# Lysines, Methionine and a Lone Aspartate: Designing a Minibinder for a Response Regulator

The target is a response regulator from Bacteroidota, a member of a large family of bacterial signaling proteins usually switched by phosphorylation of an aspartate. The sequence used here may be a single domain of it.

Target sequence: MNYKRVLVIDDAKIDRYMAEKIMKKYDFTDTVVMVESAMDGLELLEACLENPGSLPELIFLDINMPQMSGFDFLDEYARFPEHIKKKCIIIMLSSSIHPEDKYRAMESPYVYKFLSKPLNADKLQEVSQII

The binder is a minibinder of 70 residues, built from three helices.

Starting design: SARREQERKDRLLARIMRLYRPFLARRDPGRERRARAGRRNGESPHAAATRPSPAERAGQERLVRMLAQV

Predicted starting complex, target first:
Amino acid sequence: MNYKRVLVIDDAKIDRYMAEKIMKKYDFTDTVVMVESAMDGLELLEACLENPGSLPELIFLDINMPQMSGFDFLDEYARFPEHIKKKCIIIMLSSSIHPEDKYRAMESPYVYKFLSKPLNADKLQEVSQII
Amino acid sequence: SARREQERKDRLLARIMRLYRPFLARRDPGRERRARAGRRNGESPHAAATRPSPAERAGQERLVRMLAQV
Repeated sequence: MNYKRVLVIDDAKIDRYMAEKIMKKYDFTDTVVMVESAMDGLELLEACLENPGSLPELIFLDINMPQMSGFDFLDEYARFPEHIKKKCIIIMLSSSIHPEDKYRAMESPYVYKFLSKPLNADKLQEVSQII
Repeated sequence: SARREQERKDRLLARIMRLYRPFLARRDPGRERRARAGRRNGESPHAAATRPSPAERAGQERLVRMLAQV
């Protein structure tokens, strides 16, 4: 297993559960935490401020979510303390095929990689090599 | 046996994946078109793109029910 705790931020139930089942199949992480909105993701990270050991090592972030998009999440994430932002690796995980979404995501200093859905063994291997 | 049960779950997940891939392809273009056409006041274009059609919702529900067995 490569990671201890991974956070999935995605409003689509099937997308969250597919990601979890694939990660479990390949022993990618000990724990998968799933939230259904960008706001819930921000709240989870805020709750970890006093205990950085509880932070997810990796965040899979969807773009197209109601009310607050993945890009809106990144704007709010930028306001977090640096010691938090240094501990979390953000991977955009999206069904979008538009090059402008990839370009915009990769302009963020917090996004390590842009991956298309679905996850698979090869994509998980690419992310495992970060550490 | 635990081995037979795991093999069953693996086969079911493979079958779900075969249904999920085309579902993603259909959903992505439709969500984008709706975002451009039906954006609500004050809503970001990407937030608007998340509204699934009835057919997309039904397909998603079927896949979730199948995935619960994995």

Everything below about shape and binding was computed; the effects are a model's reasonable guesses, and nobody has measured them.

## The site and the starting design

The site is one face of a target helix, K13 to K25, and the loops beside it. The helix offers oily side chains (I14, Y17, M18, I22), several lysines and one acid, D15. The loops add N64 to S69, S95, S96 and the stretch K117 to L119.

The binder's helix 1 lies across much of this. D10 forms a salt bridge with the target's K25, M17 and Y20 cover M18 and P118, and R27 pairs with D15. Helix 3 brings L63, V64 and L67 against the target's helix, while H46 and T50 on helix 2 face the N64 loop. Each round below changed several residues of the parent sequence, the best design so far, at once.

## Helix 3 against the target's helix

Round 1 tried D28N/E32P/L67K. In the parent sequence, D28 had no steady partner, E32 lay against the target's H98, and L67 sat over Y17, M18 and K21. The triple mutant is predicted to bind far worse, and the model found no clear way to dock it. Lysine at 67 probably suits this spot badly, since it swaps an oily side chain for a positive charge beside K21. With a helix-disrupting proline in the same round, though, the blame can't be assigned. The parent sequence stayed as it was.

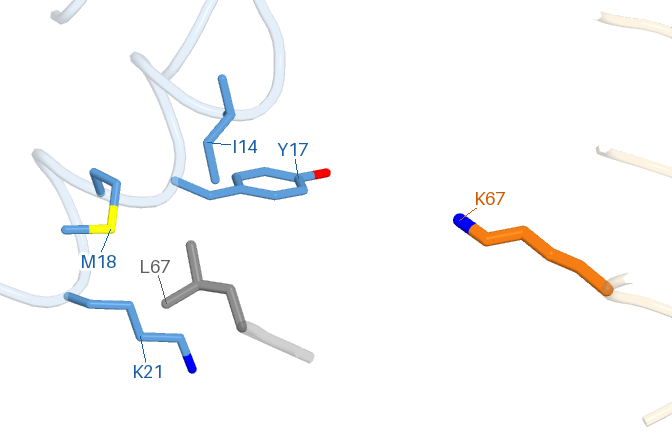
Close-up of L67K laid onto the earlier design's pose, with the old side chain in gray, the new one in orange and the target's I14, Y17, M18 and K21 in blue. In every panel, a dashed line is a polar contact in that particular model; the text counts only contacts that most of the models share.

Round 2 combined H46T/V64T/L67Q. H46 lay against the target's I63, N64 and F71 and hydrogen-bonded to D101; V64 covered K13 and I14; L67 was again the leucine over Y17, M18 and K21. Computed binding went down sharply, again without a trustworthy docked arrangement. Two of the three changes put polar groups where oily ones had met the target's helix, which may be the reason. The parent sequence was kept.

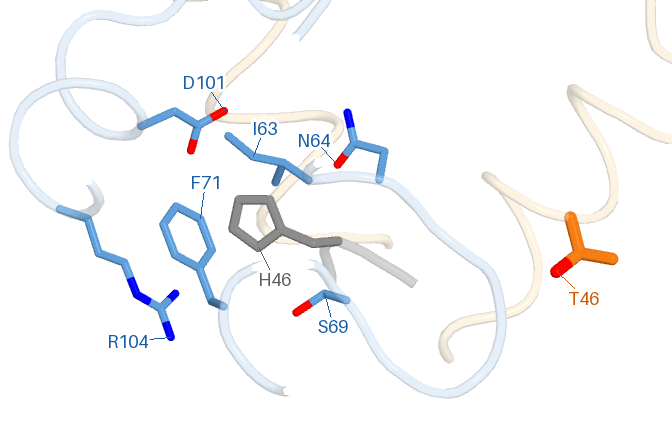
Close-up of H46T laid onto the earlier design's pose, with the target's I63, N64, S69, F71, D101 and R104.

Round 3 paired R27E with L63F. R27 held a salt bridge with the target's D15, despite sitting close to the like-charged K117, and L63 rested on I14. This double mutant, too, is predicted to bind far worse, with no dependable placement on the target. Glutamate at 27 would face D15 with the same negative charge, a likely source of repulsion, but the larger ring at 63 was never tested apart from it. Neither mutation was carried forward.

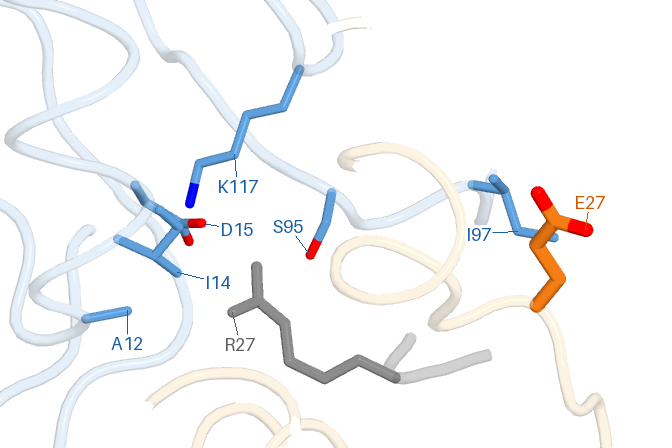
Close-up of R27E laid onto the earlier design's pose, with the target's A12, I14, D15, S95, I97 and K117.

Round 4 tried S44N/Q60M. S44, in a binder loop, only grazed the target's S69 and D72. The side chain of Q60 hydrogen-bonded to the backbone of K13 and I14 and also lay against I14. Computed binding fell a long way, and the complex could not be placed reliably. Methionine has no strongly polar group to offer at position 60, which may matter, though S44N came along with it. The parent sequence was unchanged.

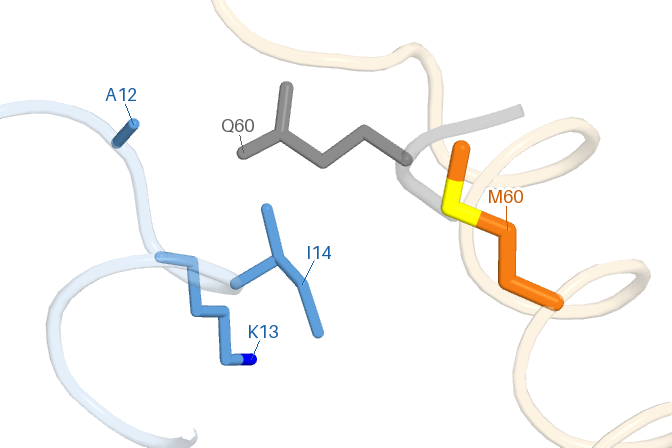
Close-up of Q60M laid onto the earlier design's pose, with the target's A12, K13 and I14.

Round 5 brought L13M/Y20H/Q60V. L13 rested on the target's M18. Y20 covered I14, D15, M18 and P118 and hydrogen-bonded to D15, while Q60 kept its polar contacts with the backbone. The outcome was a large predicted loss, with no settled docking. Histidine is smaller than tyrosine and lacks its hydroxyl, so it may not replace such a broad contact; the other two changes leave that open. The parent sequence carried on.

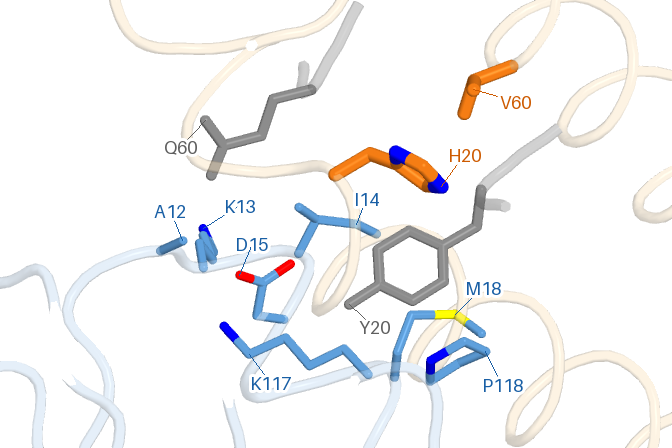
Close-up of Y20H and Q60V laid onto the earlier design's pose, with the target's A12, K13, I14, D15, M18, K117 and P118.

## Helix 1 and helix 2 over the loops

Round 6 placed two phenylalanines, L24F/T50F. L24 had lain against the target's K117 and P118, and T50 against N64, M65 and P66. The pair is predicted to bind far worse. Here the model did give an arrangement, but the binder had moved: F24 now met S95, F50 met N64 and S96, and R27 lost its salt bridge with D15. Two bulky rings may simply be too large for the original fit. Both were dropped.

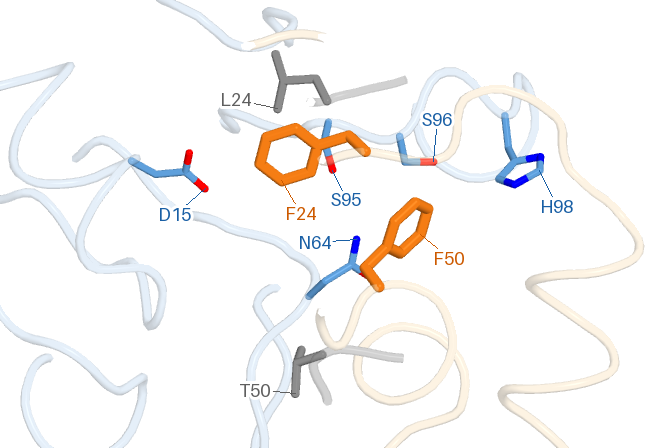
Close-up of L24F and T50F with the old binder laid onto the new pose, showing the target's D15, N64, S95, S96 and H98.

Round 7 joined R27E to Q60Y. The parent sequence still had R27 paired with the target's D15, and Q60 bonded to the backbone of K13 and I14. Computed binding dropped steeply, and no convincing complex emerged. As before, a negative charge facing D15 is a plausible cause, but tyrosine at 60 is an equally untested partner. The parent sequence remained in place.

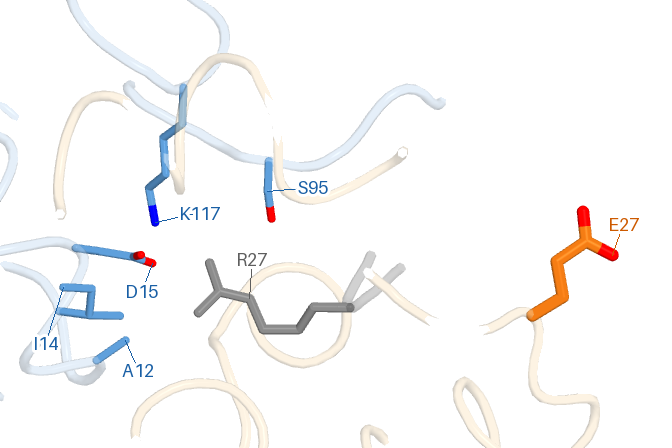
Close-up of R27E laid onto the earlier design's pose, with the target's A12, I14, D15, S95 and K117.

## Position 60 and the loop at 44

Round 8 tested S44D/Q60S. S44 made only passing contact with the target's S69 and D72, while Q60 had its hydrogen bonds to the backbone and its contact with I14. This time the design is predicted to bind better, and both mutations joined the parent sequence. The contacts do not explain why. D44 found no steady partner, S60 merely brushed I14, L24 let go of P118, and H46 let go of I63 and F71. At the least, the hydrogen bonds of Q60 do not look essential.

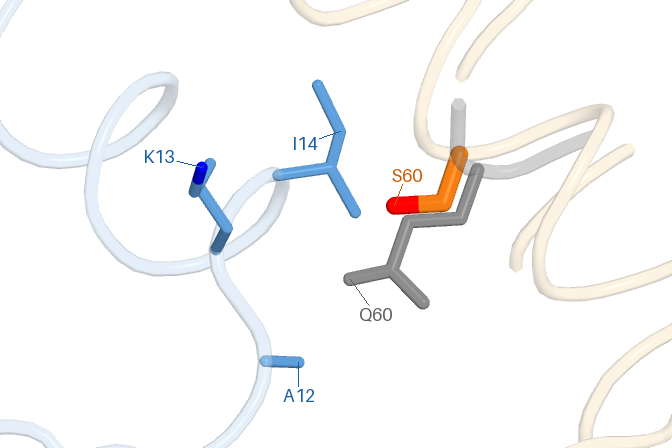
Close-up of Q60S, with the target's A12, K13 and I14.

Round 9 tried R34I/S60D on the updated parent sequence. R34 grazed the target's N64, and S60 lightly touched I14. The new design is predicted to bind worse, by a plain margin. I34 touched nothing steadily, and D60 lay against I14. Elsewhere D44 gained a hydrogen bond to S69 and a salt bridge with R104, but also came close to the like-charged D72. A full charge set against oily I14 may be a poor match. Neither change was kept.

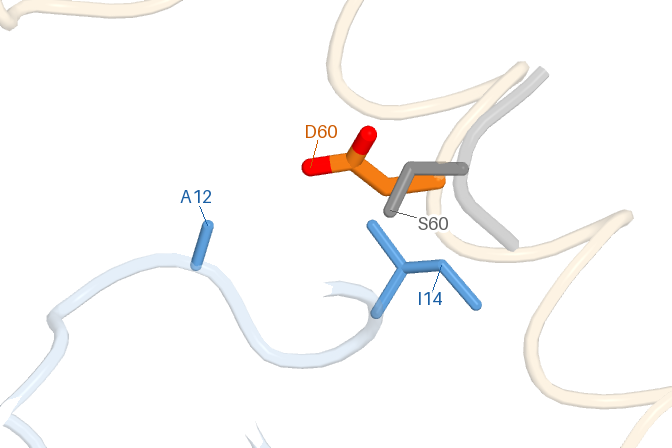
Close-up of S60D, with the target's A12 and I14.

## The center and outer face of helix 1

Round 10 changed Y20V/F23L/D28F. Y20 still spanned the target's I14, D15, M18 and P118 with its hydrogen bond to D15; F23 lay on I14; D28 now hydrogen-bonded to S95. The prediction was far worse binding, with no stable docking solution. Valine is much smaller than tyrosine and cannot hydrogen-bond through its side chain, so Y20V is a reasonable suspect, though not an isolated one. The parent sequence was retained.

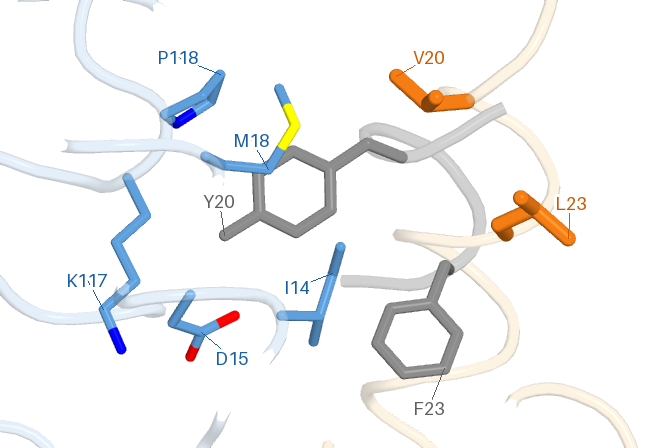
Close-up of Y20V and F23L laid onto the earlier design's pose, with the target's I14, D15, M18, K117 and P118.

Round 11 worked mostly away from the target, with P22G/R31Q/G38A. P22 and G38 had no steady contact, and R31 only skimmed the target's N64 and H98. The design is predicted to bind better, so all three entered the parent sequence. Q31 still skimmed N64, and the other two new residues touched nothing. H46 gained a side-chain hydrogen bond to the backbone of M65, while L13 lost I22. These small shifts hardly account for the gain.

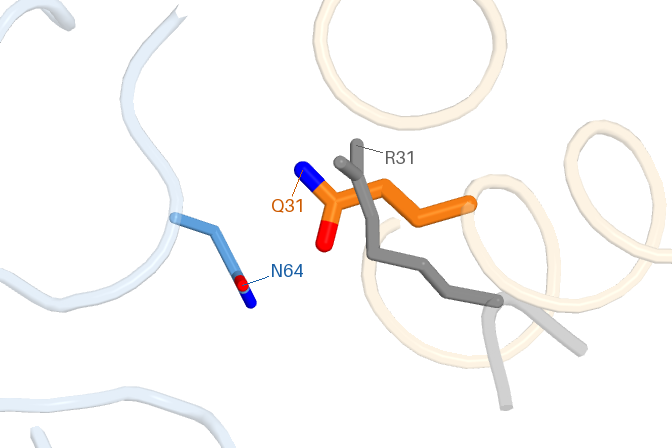
Close-up of R31Q with the old binder laid onto the new pose, showing the target's N64.

## Helix 1 along K25, M18 and K117

Round 12 combined D10A/I16Q/D28E. D10 held the salt bridge with the target's K25, I16 lay on M18, and D28 lightly touched S95 and S96. Computed binding went down by a large amount. A10 touched nothing, Q16 only grazed M18 and K21, and E28 lay against S96. H46 also lost its hydrogen bond to M65. Losing the charge pair with K25 is one likely cost, but I16Q came with it. The parent sequence did not change.

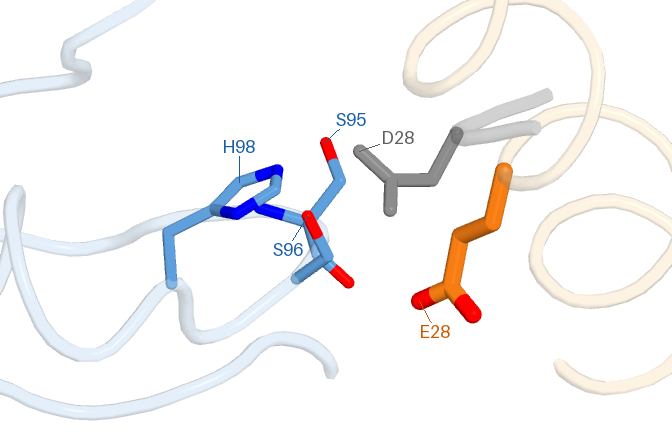
Close-up of D28E, with the target's S95, S96 and H98.

Round 13 tried L13Q/I16V/Y20R. L13 now lay along the target's K25, I16 on M18, and Y20 across its usual patch of I14, D15, M18 and P118. The triple mutant is predicted to bind far worse, and its placement was unresolved. Arginine could in principle attract D15, but it is not aromatic and brings a positive charge near K117, which may explain part of the loss. All three were set aside.

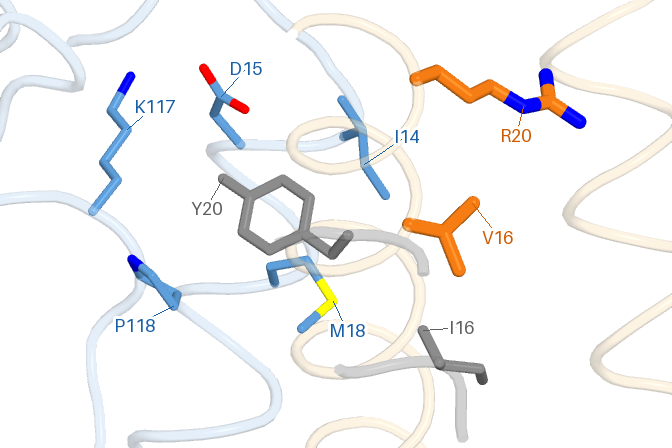
Close-up of Y20R and I16V laid onto the earlier design's pose, with the target's I14, D15, M18, K117 and P118.

Round 14 introduced L13I/L24W/E32T. L13 rested on the target's K25, L24 on K117, and E32 brushed H98. Again the predicted loss was large. W24 did gain ground, meeting S95, K117 and P118, and Q31 hydrogen-bonded to S95. But I13 lost its steady contact, D10 lost K25, and M17 and R21 both lost P118. The bulky tryptophan may have displaced its neighbors, although the round does not isolate it. The parent sequence held.

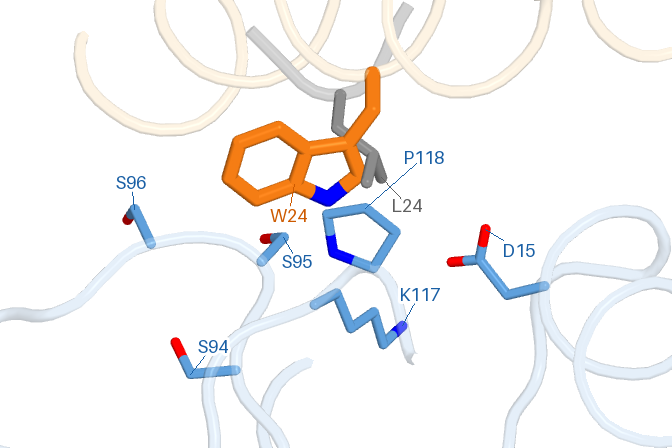
Close-up of L24W, with the target's D15, S94, S95, S96, K117 and P118.

## Polar and charged side chains at the rim

Round 15 tested Q31R/S60R. Q31 skimmed the target's N64, and S60 lay against I14. The pair is predicted to bind worse, a plain loss rather than a collapse. R31 grazed N64 and S95, and R60 still lay on I14. As with aspartate earlier, a charged group beside oily I14 may be the problem, though R31 could share the blame. Both were rejected.

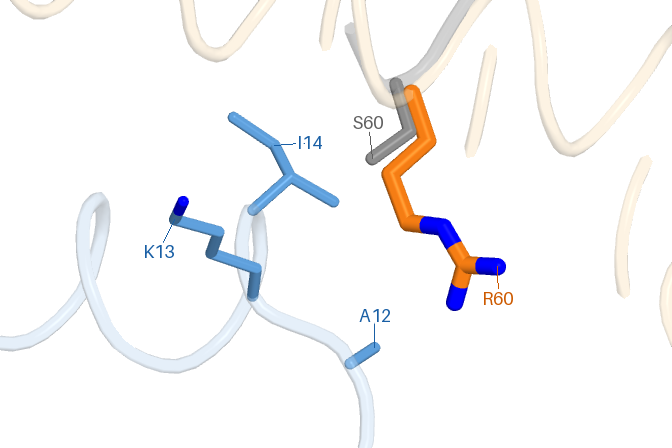
Close-up of S60R, with the target's A12, K13 and I14.

Round 16 paired R21Q with P29R. R21 lay against the target's P118, and P29 had no steady contact. Computed binding went up, and both mutations passed into the parent sequence. Q21 kept the contact with P118, R29 touched nothing steadily, and L13 picked up K21. Glutamine keeps its place without adding a positive charge to a lysine-rich site, which may help, but the two changes were not separated.

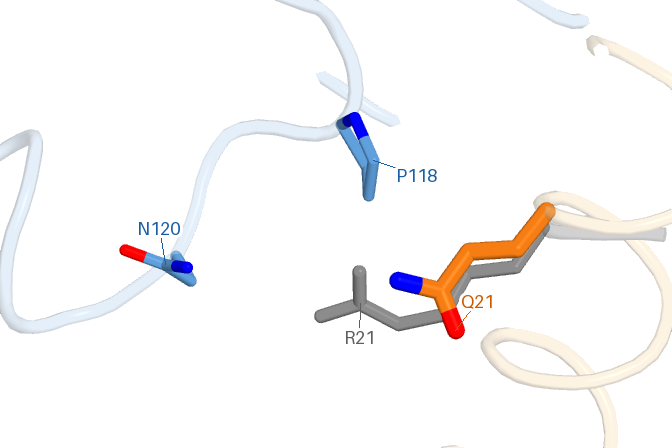
Close-up of R21Q, with the target's P118 and N120.

## The S95 loop and the M18 patch

Round 17 tried D28N/L67I. D28 lightly touched the target's S95 and S96, and L67 covered Y17, M18 and K21. Predicted binding was essentially level with the parent sequence, which therefore stayed. I67 held all the contacts of the leucine, and N28 brushed S95 and I97. Isoleucine is as oily as leucine and similar in size, a likely reason so little changed.

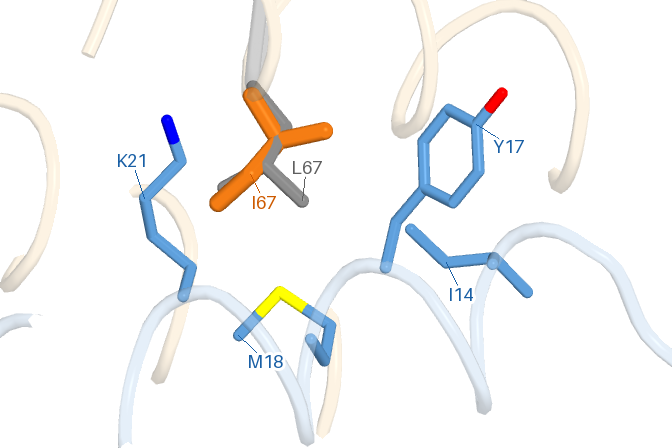
Close-up of L67I, with the target's I14, Y17, M18 and K21.

Round 18 combined D28E/Q31N. D28 grazed the target's S95 and S96, and Q31 grazed N64. Computed binding barely moved, so neither mutation was adopted. E28 reached a little further, brushing S95, S96, I97 and H98, while the shorter N31 lost its touch on N64. Both positions made only light contact to begin with, which fits the flat result.

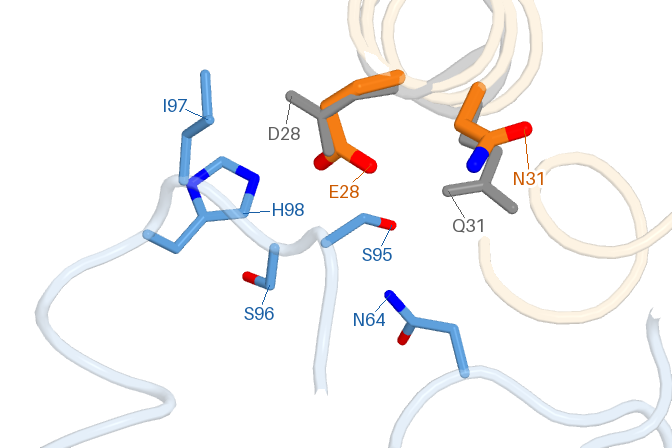
Close-up of D28E and Q31N, with the target's N64, S95, S96, I97 and H98.

## The design that came out ahead

The best design is the parent sequence left by round 16. It carries P22G/R21Q/P29R/R31Q/G38A on helix 1, S44D in the loop and Q60S on helix 3, and is predicted to bind far better than the starting design.

Final design: SARREQERKDRLLARIMRLYQGFLARRDRGQERRARAARRNGEDPHAAATRPSPAERAGSERLVRMLAQV

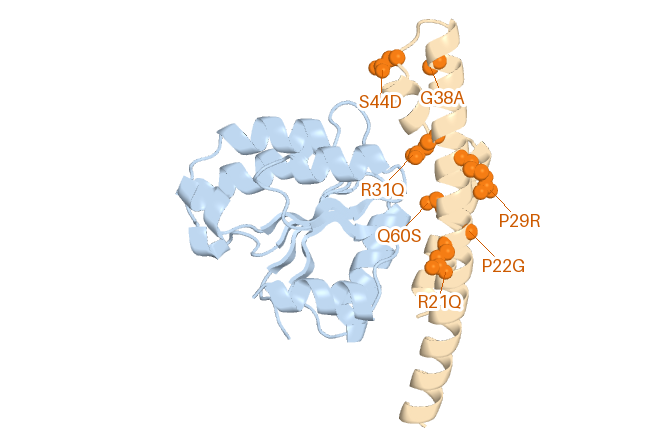
The whole final complex, with the target in pale blue, the binder in pale orange and the side chains that differ from the start as orange spheres.

## What this target wants from a binder

Every round changed more than one residue, so these lessons are what the predictions favor, not proof about any single position.

The predictions favor a tyrosine at binder position 20, where one side chain covers the target's I14, M18 and P118 and hydrogen-bonds to D15. Histidine, valine and arginine each appeared there only in rounds with large losses. Around it, the final design keeps oily side chains: M17 on M18, I22 and P118, F23 and L63 on I14, and V64 on K13, I14 and Y17. Position 67 wants an oily residue over Y17, M18 and K21. Isoleucine looked as good as leucine, while lysine and glutamine came with large losses.

Charge should answer charge. An acid at 10 suits K25, and a positive residue at 27 suits D15; both rounds with glutamate at 27 fared far worse in the predictions.

At position 60, small and polar is the safest choice. Serine came with a gain, aspartate and arginine with plain losses, and methionine, valine and tyrosine with large ones. Near K117 and the N64 loop, leucine at 24 and threonine at 50 are favored over bulky aromatics. Position 28 tolerates aspartate, asparagine or glutamate, at least in the rounds that left the main contacts alone.

Finally, three of the mutations kept, P22G, G38A and P29R, lie at positions without steady target contact. Residues away from the interface are worth testing too, even when the contacts cannot say why they help.